How does an antibody grip a surface studded with arginines? Their long, flexible side chains carry positive charge and are costly to strip of water, and here they sit among loops, short strands and exposed hydrophobic helix residues. The target is an HTH LysR-type domain-containing protein from an unclassified Pseudomonas. Every structure and binding outcome here comes from computation, with none measured by experiment.

Target sequence: MLDDLHSTDLNLMVVFATLMHERSVTLCAARLAVRQSTISGSLARLRTLFDDPLFIRAGRGVRPTQKALELARSIGPALELLHAALTHDCSSLSTESPTESPTQAIPNP

Starting antibody Fv: VH: EVQLVESGGGLVQPGGSLRLSCAASGFTDDDGETHWVRQAPGKGLEWVGAIDLEDGSTNYADSVKGRFTISADTSKNTAYLQMNSLRAEDTAVYYCARDLFEGGVITLYYWGQGTLVTVSS VL: DIQMTQSPSSLSASVGDRVTITCRASQVIFKDLAWYQQKPGKAPKLLIYAADKLHSGVPSRFSGSGSGTDFTLTISSLQPEDFATYYCQQSITYPLTFGQGTKVEIK

Computed backbone of the complex, before any changes:
């Protein structure tokens, strides 16, 4: 179980989640501050890892495959938990969702 | 200004054929898809299919697969819907729509006025 | 295929009322949800894209919210020109699918 994770480049999961959000290789590269060729290479590795195209071209963006939609349901939440751990924000992930505070949100770019 | 104009609708007998056109003007790019969406009288919207304007790939709703064919002539800025083996349930107003990638999603942004197809004996 | 279910199918309301229409996807569609307005004899008109982004030229009384599977279109103060049928639509995967529509009628 953890041996499978050890053999996997988990940074590919960050690329996957970013592509799910941006639906654009160009915007994904910009968000991660890397070249587009780095994202294209990561996508090729993701395709091998999951044996699926994951994203197919749709005009200037990409459209997720059904497999990508299925993977996002687990990869997305897993990354949110990891992010919370890295920022010491574990306590707020589960308790704030049902009752959104109507207060002034801190501006997010 | 961006505009889509459908044409070619009319009355046709069951089992017949009809070709619809979607003439586009004012678009600066040939990226994205042209979609066909239909609406039977008194009913909701139903997606029929799409063509990618860059590579010519197509996708169809199950209800029309094998009977309808979407094509495009980019030199004329026109997409076509070839409808064969028409059935009474194909009676609808047919819209063409052009998508746009905006806000991280693909959206049917531009719509034509629609053209009526009636399949009746 | 992803089924889109709107609620209610129809409603009656008065000018000035707050109107809420809901749309539920049979599976997660993230933010790939659009709302359209259609008046009789007319083509659909885009109101909201990406679940919550207002299309250019659409009055600010229209707003969208939601992500994942549950989405809402709100008209904060209904105007006479807002009596129409409203459709949600997912664009994340083929076939693209619409909700069955919500007809908003004058009370």
């Amino acid at each position: 179980m953890l041996d499978d994770l050890h053999s996997t480049d988990l940074n590919l999961m960050v690329v996957f989640a970013t592509l799910m959000h941006e639906r654009s290789v160009t915007l994904c590269a910009a968000r991660l501050a890397v070249r587009q060729s780095t994202i294209s290479g990561s996508l090729a590795r993701l395709r091998t890892l999951f044996d699926d195209p994951l994203f197919i071209r749709a005009g200037r963006g990409v459209r997720p495959t059904q497999k990508a939609l299925e993977l996002a349901r687990s990869i997305g939440p897993a990354l949110e938990l990891l992010h919370a751990a890295l920022t010491h924000d574990c306590s707020s992930l589960s308790t704030e969702s049902p009752t959104e505070s109507p207060t002034q949100a801190i501006p997010n770019p | 200004e961006v505009q889509l104009v459908e044409s070619g609708g009319g009355l046709v007998q069951p089992g017949g054929s009809l070709r619809l056109s979607c003439a586009a003007s004012g678009f600066t790019d040939d990226d994205g898809e042209t979609h066909w969406v239909r609406q039977a009288p008194g009913k909701g919207l139903e997606w029929v299919g799409a063509i990618d304007l860059e590579d010519g790939s197509t996708n169809y709703a199950d209800s029309v697969k094998g009977r309808f064919t979407i094509s495009a002539d980019t030199s004329k800025n026109t997409a076509y819907l070839q409808m064969n083996s028409l059935r009474a349930e194909d009676t609808a107003v047919y819209y063409c729509a052009r998508d746009l990638f905006e806000g991280g999603v693909i959206t049917l942004y531009y719509w034509g006025q629609g053209t009526l197809v009636t399949v009746s004996s | 295929d992803i089924q889109m279910t709107q609620s209610p199918s129809s409603l009656s309301a008065s000018v000035g009322d707050r109107v809420t229409i809901t749309c539920r996807a049979s599976q997660v569609i993230f933010k790939d949800l659009a709302w359209y307005q259609q008046k009789p004899g007319k083509a659909p008109k885009l109101l909201i894209y990406a679940a919550d982004k207002l299309h250019s030229g659409v009055p600010s009384r229209f707003s969208g919210s939601g992500s994942g599977t549950d989405f809402t279109l709100t008209i904060s103060s209904l105007q006479p020109e807002d009596f129409a049928t409203y459709y949600c639509q997912q664009s994340i995967t083929y076939p693209l699918t619409f909700g069955q529509g919500t007809k908003v009628e004058i009370k």

Numbering runs sequentially along each chain. Each trial alters the current lead, initially this Fv, and is compared with it.

## Trial 1

Q: Heavy-chain E54 and D55 form salt bridges with target R57, and D29 grazes target R60. Light-chain I92 rests against target R23, P64 and L69. What follows from heavy-chain D29I, E54Q and D55L with light-chain I92H?

A: The variant is predicted to bind much worse, and its placement is uncertain. Removing acids beside arginines is a plausible cause, though the swaps cannot be separated.

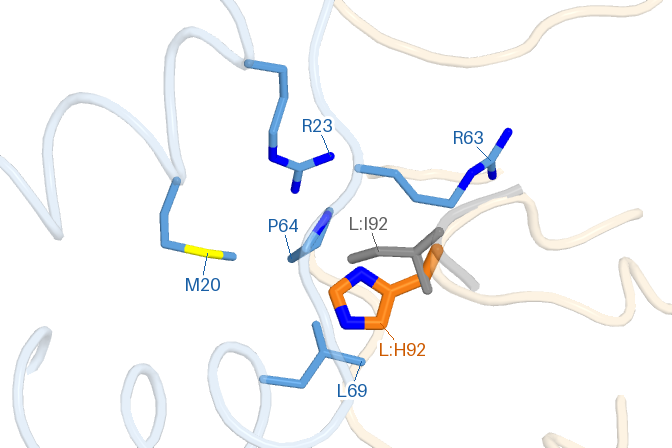
Light-chain I92H, overlaid on the earlier pose near target R23, P64 and L69, with the old side chain gray, the new one orange and target residues blue. Each close-up shows one of several predicted models, with close polar atoms joined by dashes; the discussion ignores those that don't recur across predictions.

## Trial 2

Q: Heavy-chain F101, in CDR-H3, lies against target loop residues R23, S24 and G61. How does F101H fare?

A: The modelled interaction gets weaker. No reliable pose emerges, but a smaller, more polar ring may cover these loops less well.

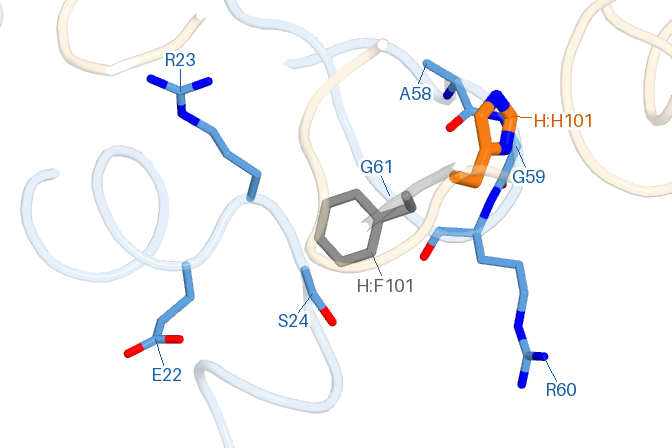
Heavy-chain F101H, overlaid on the earlier pose near target R23, S24 and G61.

## Trial 3

Q: Heavy-chain D52 pairs with target R57, and D29 skims target R60. Light-chain F30 covers target M20 and A72, while K31 brushes target H21. What about heavy-chain D29Q and D52Y with light-chain F30I and K31H?

A: The set is disfavored by the calculation. Its pose is unresolved, so the loss of acids or of the ring at light-chain 30 is only a candidate explanation.

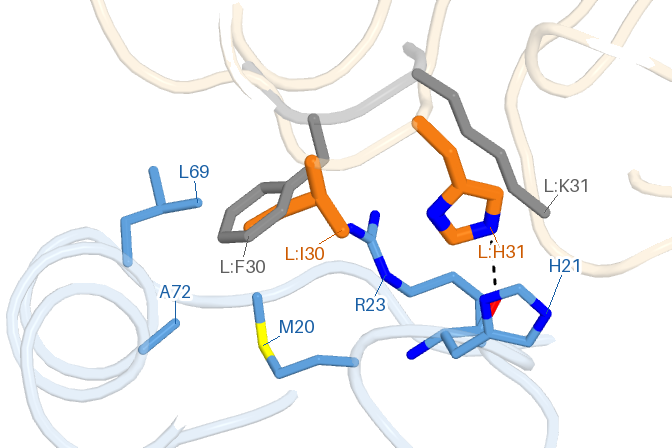
Light-chain F30I and K31H near target M20, H21 and A72.

## Trial 4

Q: Heavy-chain G32, in CDR-H1, only just reaches target G59. What does G32Y do?

A: It is predicted to be beneficial and joins the current lead. The tyrosine itself still only grazes target G59, but nearby heavy-chain residues gain contacts: D31 pairs with target R57, E33 meets target A58, and D52 hydrogen-bonds to the target G59 backbone. Replacing flexible glycine may settle the loop in a useful shape.

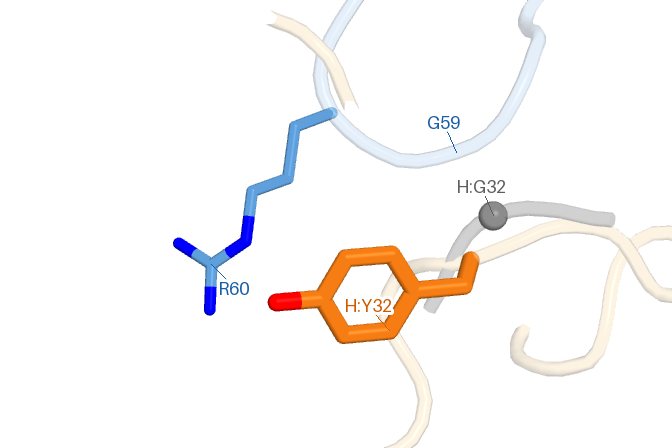
Heavy-chain G32Y near target G59 and R60.

## Trial 5

Q: Heavy-chain D31 and D52 both pair with target R57, also contacting target R60 and G59 respectively. Light-chain S91 and Y94 hydrogen-bond to target R63. What happens with heavy-chain D31E and D52S plus light-chain S91R and Y94S?

A: This is expected to be a far weaker binder, with no dependable pose. An acid is lost and a positive charge arrives near target R63, either of which could hurt.

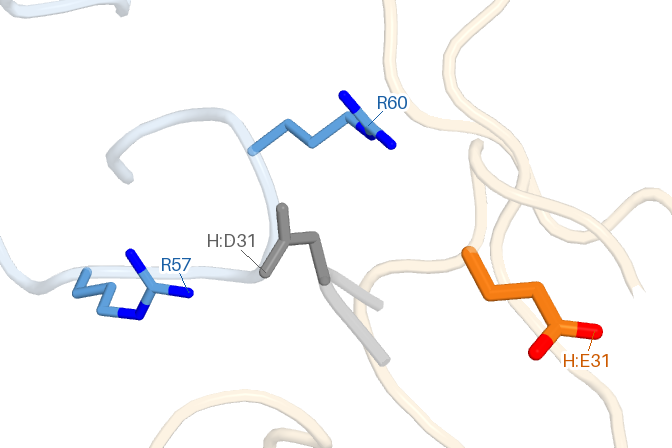
Heavy-chain D31E, overlaid on the earlier pose near target R57 and R60.

## Trial 6

Q: Heavy-chain D99 pairs with target R63, which light-chain Y94 also hydrogen-bonds. Heavy-chain Y32 skims target G59, and light-chain V28 skims target L69 and R73. How do heavy-chain Y32S and D99T fare with light-chain V28A and Y94F?

A: Together they are predicted to be deleterious. The binder adopts a different pose, where heavy-chain S32 brushes target R57 and the other new residues make no lasting contact. Losing polar partners of target R63 may unseat it.

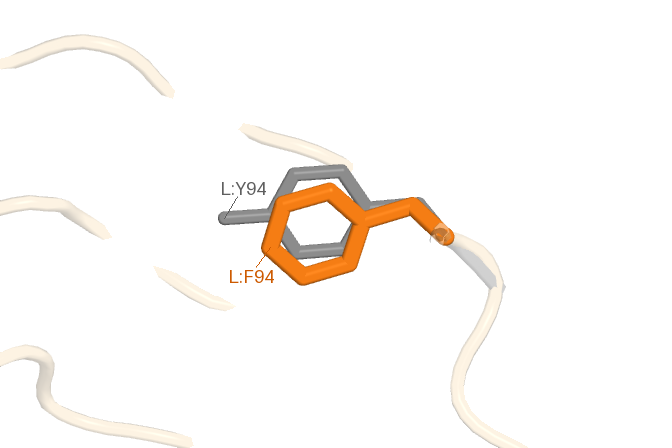
Light-chain Y94F, with the old binder overlaid on the new pose and no target residue close enough to draw.

## Trial 7

Q: Heavy-chain D31 forms a salt bridge with target R57 and leans against target R60. What does D31S do alone?

A: The modelled interaction gets much weaker, and the pose becomes uncertain. Serine can hydrogen-bond but has no charge, suggesting that this spot between arginines needs a carboxylate.

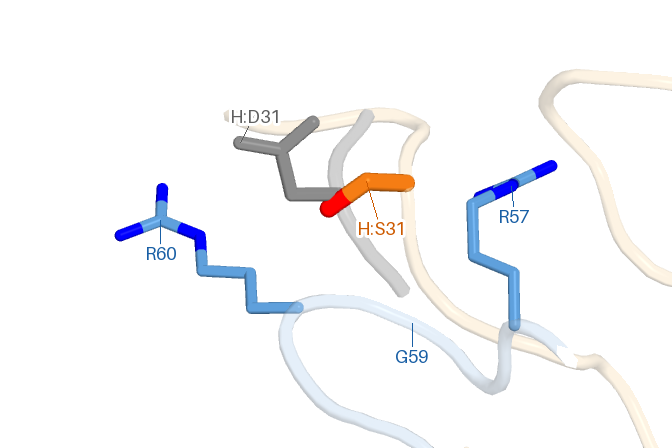
Heavy-chain D31S near target R57, G59 and R60.

## Trial 8

Q: Light-chain Q27, in CDR-L1, hydrogen-bonds to target helix residue Q66. What about Q27N, the same amide on a shorter stem?

A: It is strongly disfavored by the calculation, which yields no trustworthy pose. Asparagine may fall short of target Q66, though that hardly explains so large an effect.

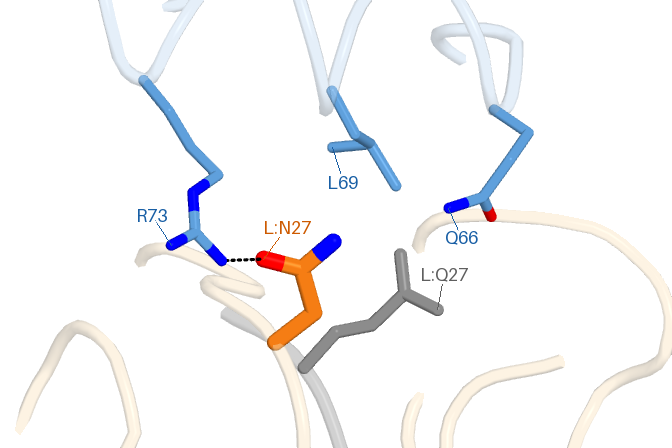
Light-chain Q27N near target Q66, L69 and R73.

## Trial 9

Q: Heavy-chain D29 now pairs with target R60, Y32 grazes target G59, and F101 covers target R23, S24 and G61. Light-chain D32 pairs with target R23. What follows from heavy-chain D29Y, Y32H and F101E with light-chain D32R?

A: The combination is predicted to bind far worse and cannot be placed reliably. Putting arginine opposite target R23 should be repulsive, but the lost acid and ring on the heavy chain are also suspects.

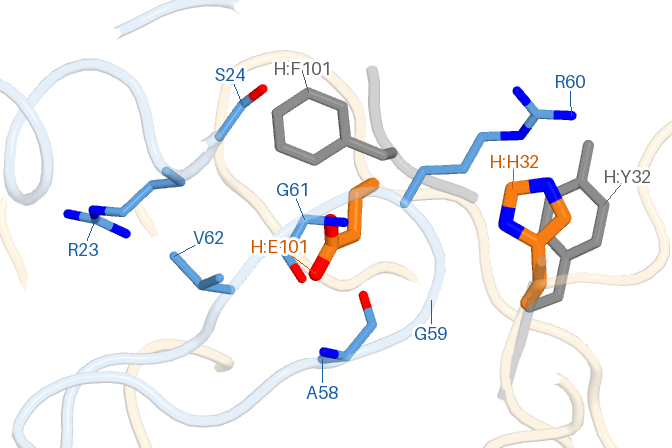
Heavy-chain F101E and Y32H, overlaid on the earlier pose near target R23, S24, G59 and G61.

## Trial 10

Q: Heavy-chain I106, in CDR-H3, sits against target A58, G61 and R63. How does I106H fare?

A: This is expected to be a stronger binder and becomes the current lead. Histidine keeps those contacts, reaches target V62 and hydrogen-bonds to the target A58 backbone. A flat ring with polar nitrogens seems suited to a loop with exposed backbone.

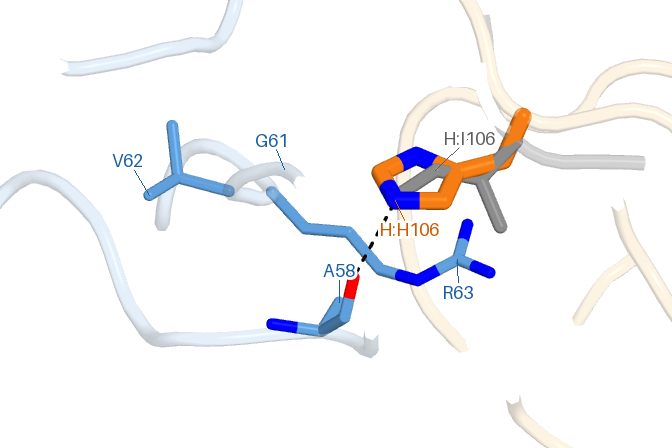
Heavy-chain I106H near target A58, G61, V62 and R63.

## Trial 11

Q: Light-chain I92, in CDR-L3, touches target R23, P64 and L69. What does I92V change?

A: It is predicted to be neutral and is not kept. Valine loses target R23 but retains P64 and L69, which suggests that this hydrophobic pair is the contact that counts.

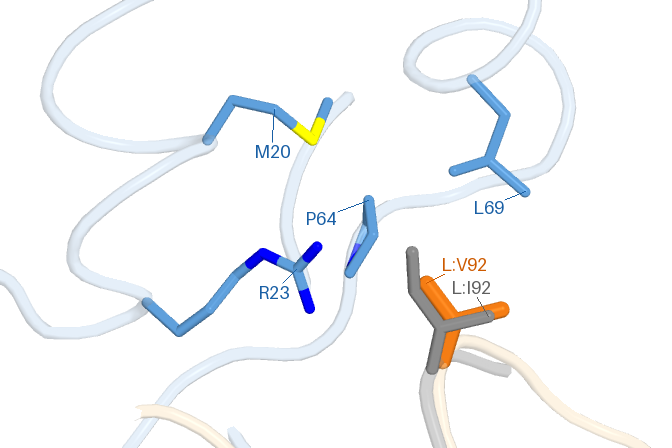
Light-chain I92V near target R23, P64 and L69.

## Trial 12

Q: Heavy-chain E33 and E54 pair with target R63 and R57 respectively, and F101 covers target R23, S24 and G61. Light-chain F30 meets target M20 and L69. What about heavy-chain E33G, E54G and F101W with light-chain F30L?

A: The modelled interaction gets far weaker, leaving the pose in doubt. The glycines remove charge and may loosen their loops, so the tryptophan and leucine cannot be judged separately.

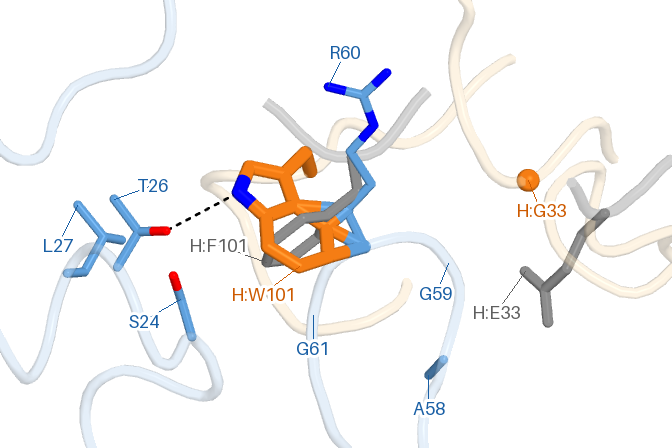
Heavy-chain F101W and E33G near target S24, A58, R60 and G61.

## Trial 13

Q: Heavy-chain G104, in CDR-H3, lightly brushes target E22 and R23. What does G104N do?

A: It is predicted to be strongly deleterious, and no convincing pose is found. Asparagine may cost the loop some freedom without offering a useful contact in return.

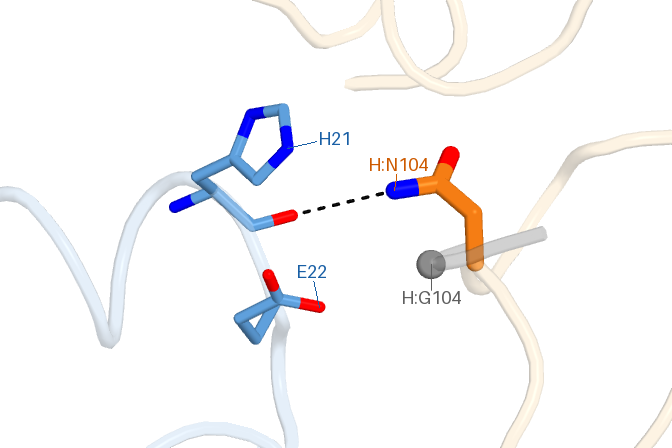
Heavy-chain G104N near target H21 and E22.

## Trial 14

Q: Heavy-chain H106 hydrogen-bonds to the target A58 backbone and lies along target G61, V62 and R63. How does H106S compare?

A: It is predicted to bind worse. Serine hydrogen-bonds to target R63, but the ring's packing disappears, as does the salt bridge from heavy-chain D99 to that arginine. New contacts from heavy-chain D52 to target R57 and light-chain Y94 to target I56 do not compensate. This position apparently needs bulk as well as polarity.

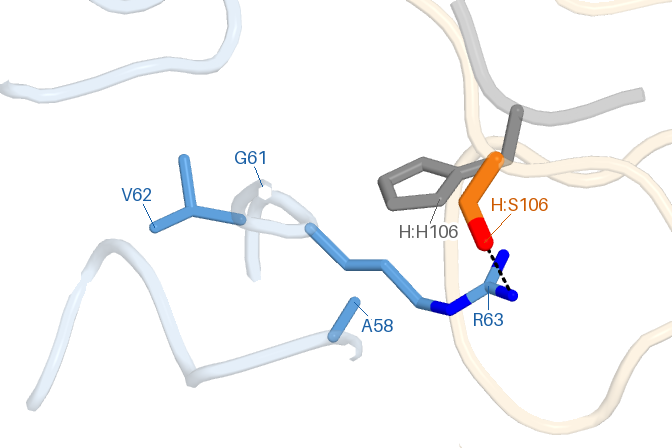
Heavy-chain H106S near target A58, G61, V62 and R63.

## Trial 15

Q: Heavy-chain G104 skims target E22 and R23, while L108 has no stable contact. Light-chain F30 meets target M20 and L69, and I92 meets target R23, P64 and L69. What follows from heavy-chain G104R and L108I with light-chain F30Y and I92V?

A: The set is strongly favored by the calculation, and all four swaps enter the current lead. Heavy-chain R104 lies against target H21 and forms a salt bridge with target E22, while I108 stays clear. Light-chain Y30 keeps target M20, and V92 keeps target P64 and L69. Elsewhere, heavy-chain H106 hydrogen-bonds to the target R60 backbone, light-chain Y94 reaches target I56, and light-chain L96 meets target R63.

Arginine offers reach and charge that asparagine lacks, making the new salt bridge an attractive explanation. Still, only I92V has a trial of its own, so no single swap can take the credit.

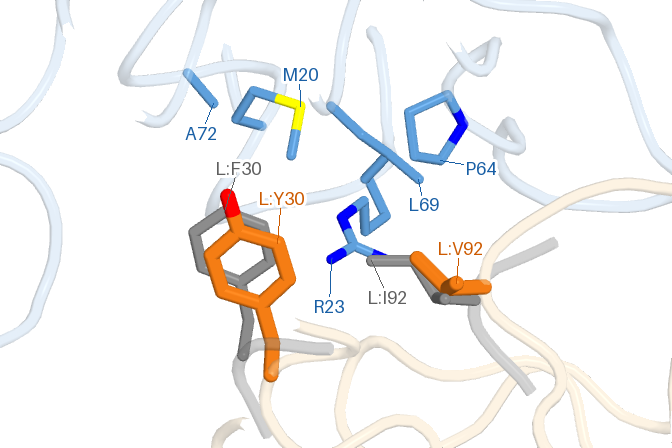
Light-chain I92V and F30Y near target M20, P64 and L69.

## Trial 16

Q: Heavy-chain D31 pairs with target R57 and R60, D52 with target R57, and D99 with target R63, which light-chain L96 also touches. What about heavy-chain D31P, D52N and D99G with light-chain L96E?

A: The result is expected to be a much weaker binder. In a shifted pose, light-chain E96 pairs with target R63 and heavy-chain N52 hydrogen-bonds to the target R57 backbone. Heavy-chain P31 and G99 make no lasting contact, and heavy-chain D29 and E54 lose their salt bridges. The new ion pair seems unable to replace the disrupted network.

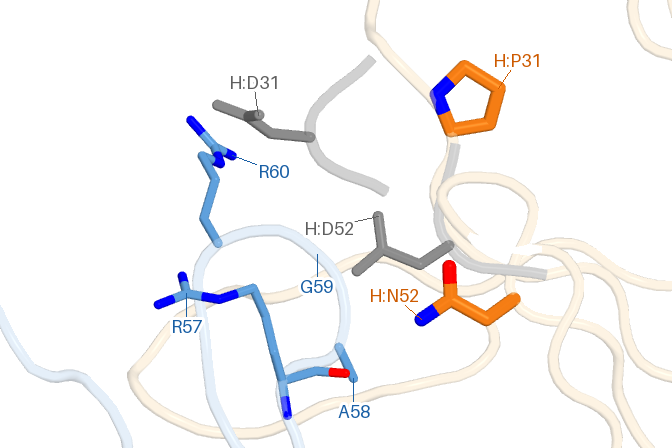
Heavy-chain D52N and D31P near target R57, G59 and R60.

## Trial 17

Q: Heavy-chain E102, in CDR-H3, has no persistent contact with the target. What does E102I do?

A: It is predicted to bind much worse. Isoleucine makes no stable contact either, yet other heavy-chain contacts vanish: D55 with target R57, R104 with target H21, and H106 with the target R60 backbone. The glutamate may support the loop's shape or the binder's overall charge, but direct contacts do not explain the result.

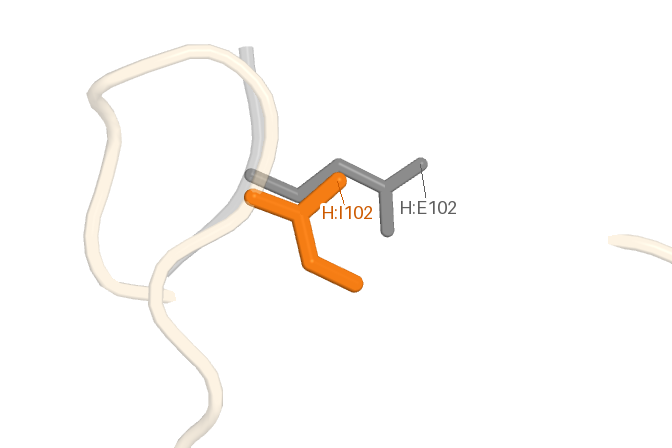
Heavy-chain E102I, with the old binder overlaid on the new pose and no target residue close enough to draw.

## Trial 18

Q: Heavy-chain T34, in CDR-H1, makes no lasting contact with the target. What does T34L do?

A: The modelled interaction is essentially unchanged, and the swap is not kept. Leucine also stays off the target, presumably leaving its neighbors undisturbed.

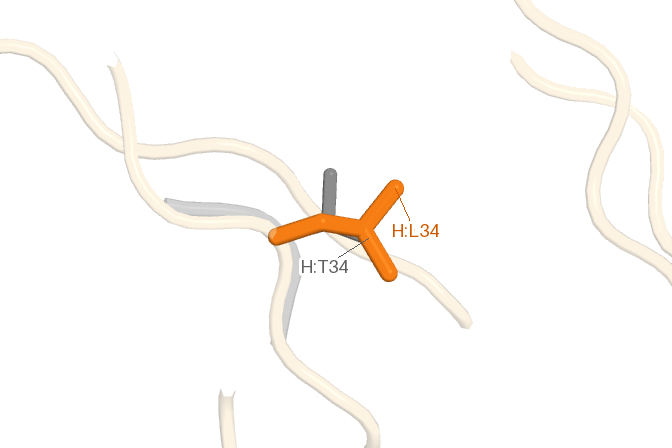
Heavy-chain T34L, with no target residue close enough to draw.

## What this target wants

The best design is the lead from trial 15, carrying heavy-chain G32Y, G104R, I106H and L108I with light-chain F30Y and I92V. It is predicted to bind far better than the start, with a confidently modelled interface.

Final sequence: VH: EVQLVESGGGLVQPGGSLRLSCAASGFTDDDYETHWVRQAPGKGLEWVGAIDLEDGSTNYADSVKGRFTISADTSKNTAYLQMNSLRAEDTAVYYCARDLFEGRVHTIYYWGQGTLVTVSS VL: DIQMTQSPSSLSASVGDRVTITCRASQVIYKDLAWYQQKPGKAPKLLIYAADKLHSGVPSRFSGSGSGTDFTLTISSLQPEDFATYYCQQSVTYPLTFGQGTKVEIK

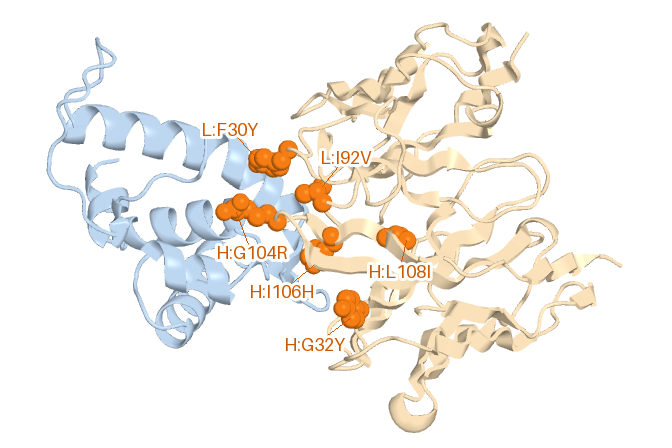
The final complex, with the target pale blue, the binder pale orange and side chains that differ from the start as orange spheres.

The predictions favor acids facing the target's arginines: heavy-chain D31, D52, E54 and D55 at R57, heavy-chain D29 and D31 at R60, heavy-chain E33 and D99 at R63, and light-chain D32 at R23. Of these, only D31 is tested alone. The favored design also sets a positive charge, heavy-chain R104, against target E22.

Along the target's loops, the calculations prefer phenylalanine at heavy-chain 101 and histidine at 106, supported by tyrosine at 32. Light-chain Y30 covers target M20, valine or isoleucine at light-chain 92 suits target P64 and L69, and light-chain Y94 and Q27 hydrogen-bond to target R63 and Q66 respectively.

The predictions argue against stripping away acids, shortening light-chain Q27, shrinking heavy-chain H106 or putting asparagine at heavy-chain 104. They also favor keeping heavy-chain E102, even though it has no steady hold on the target.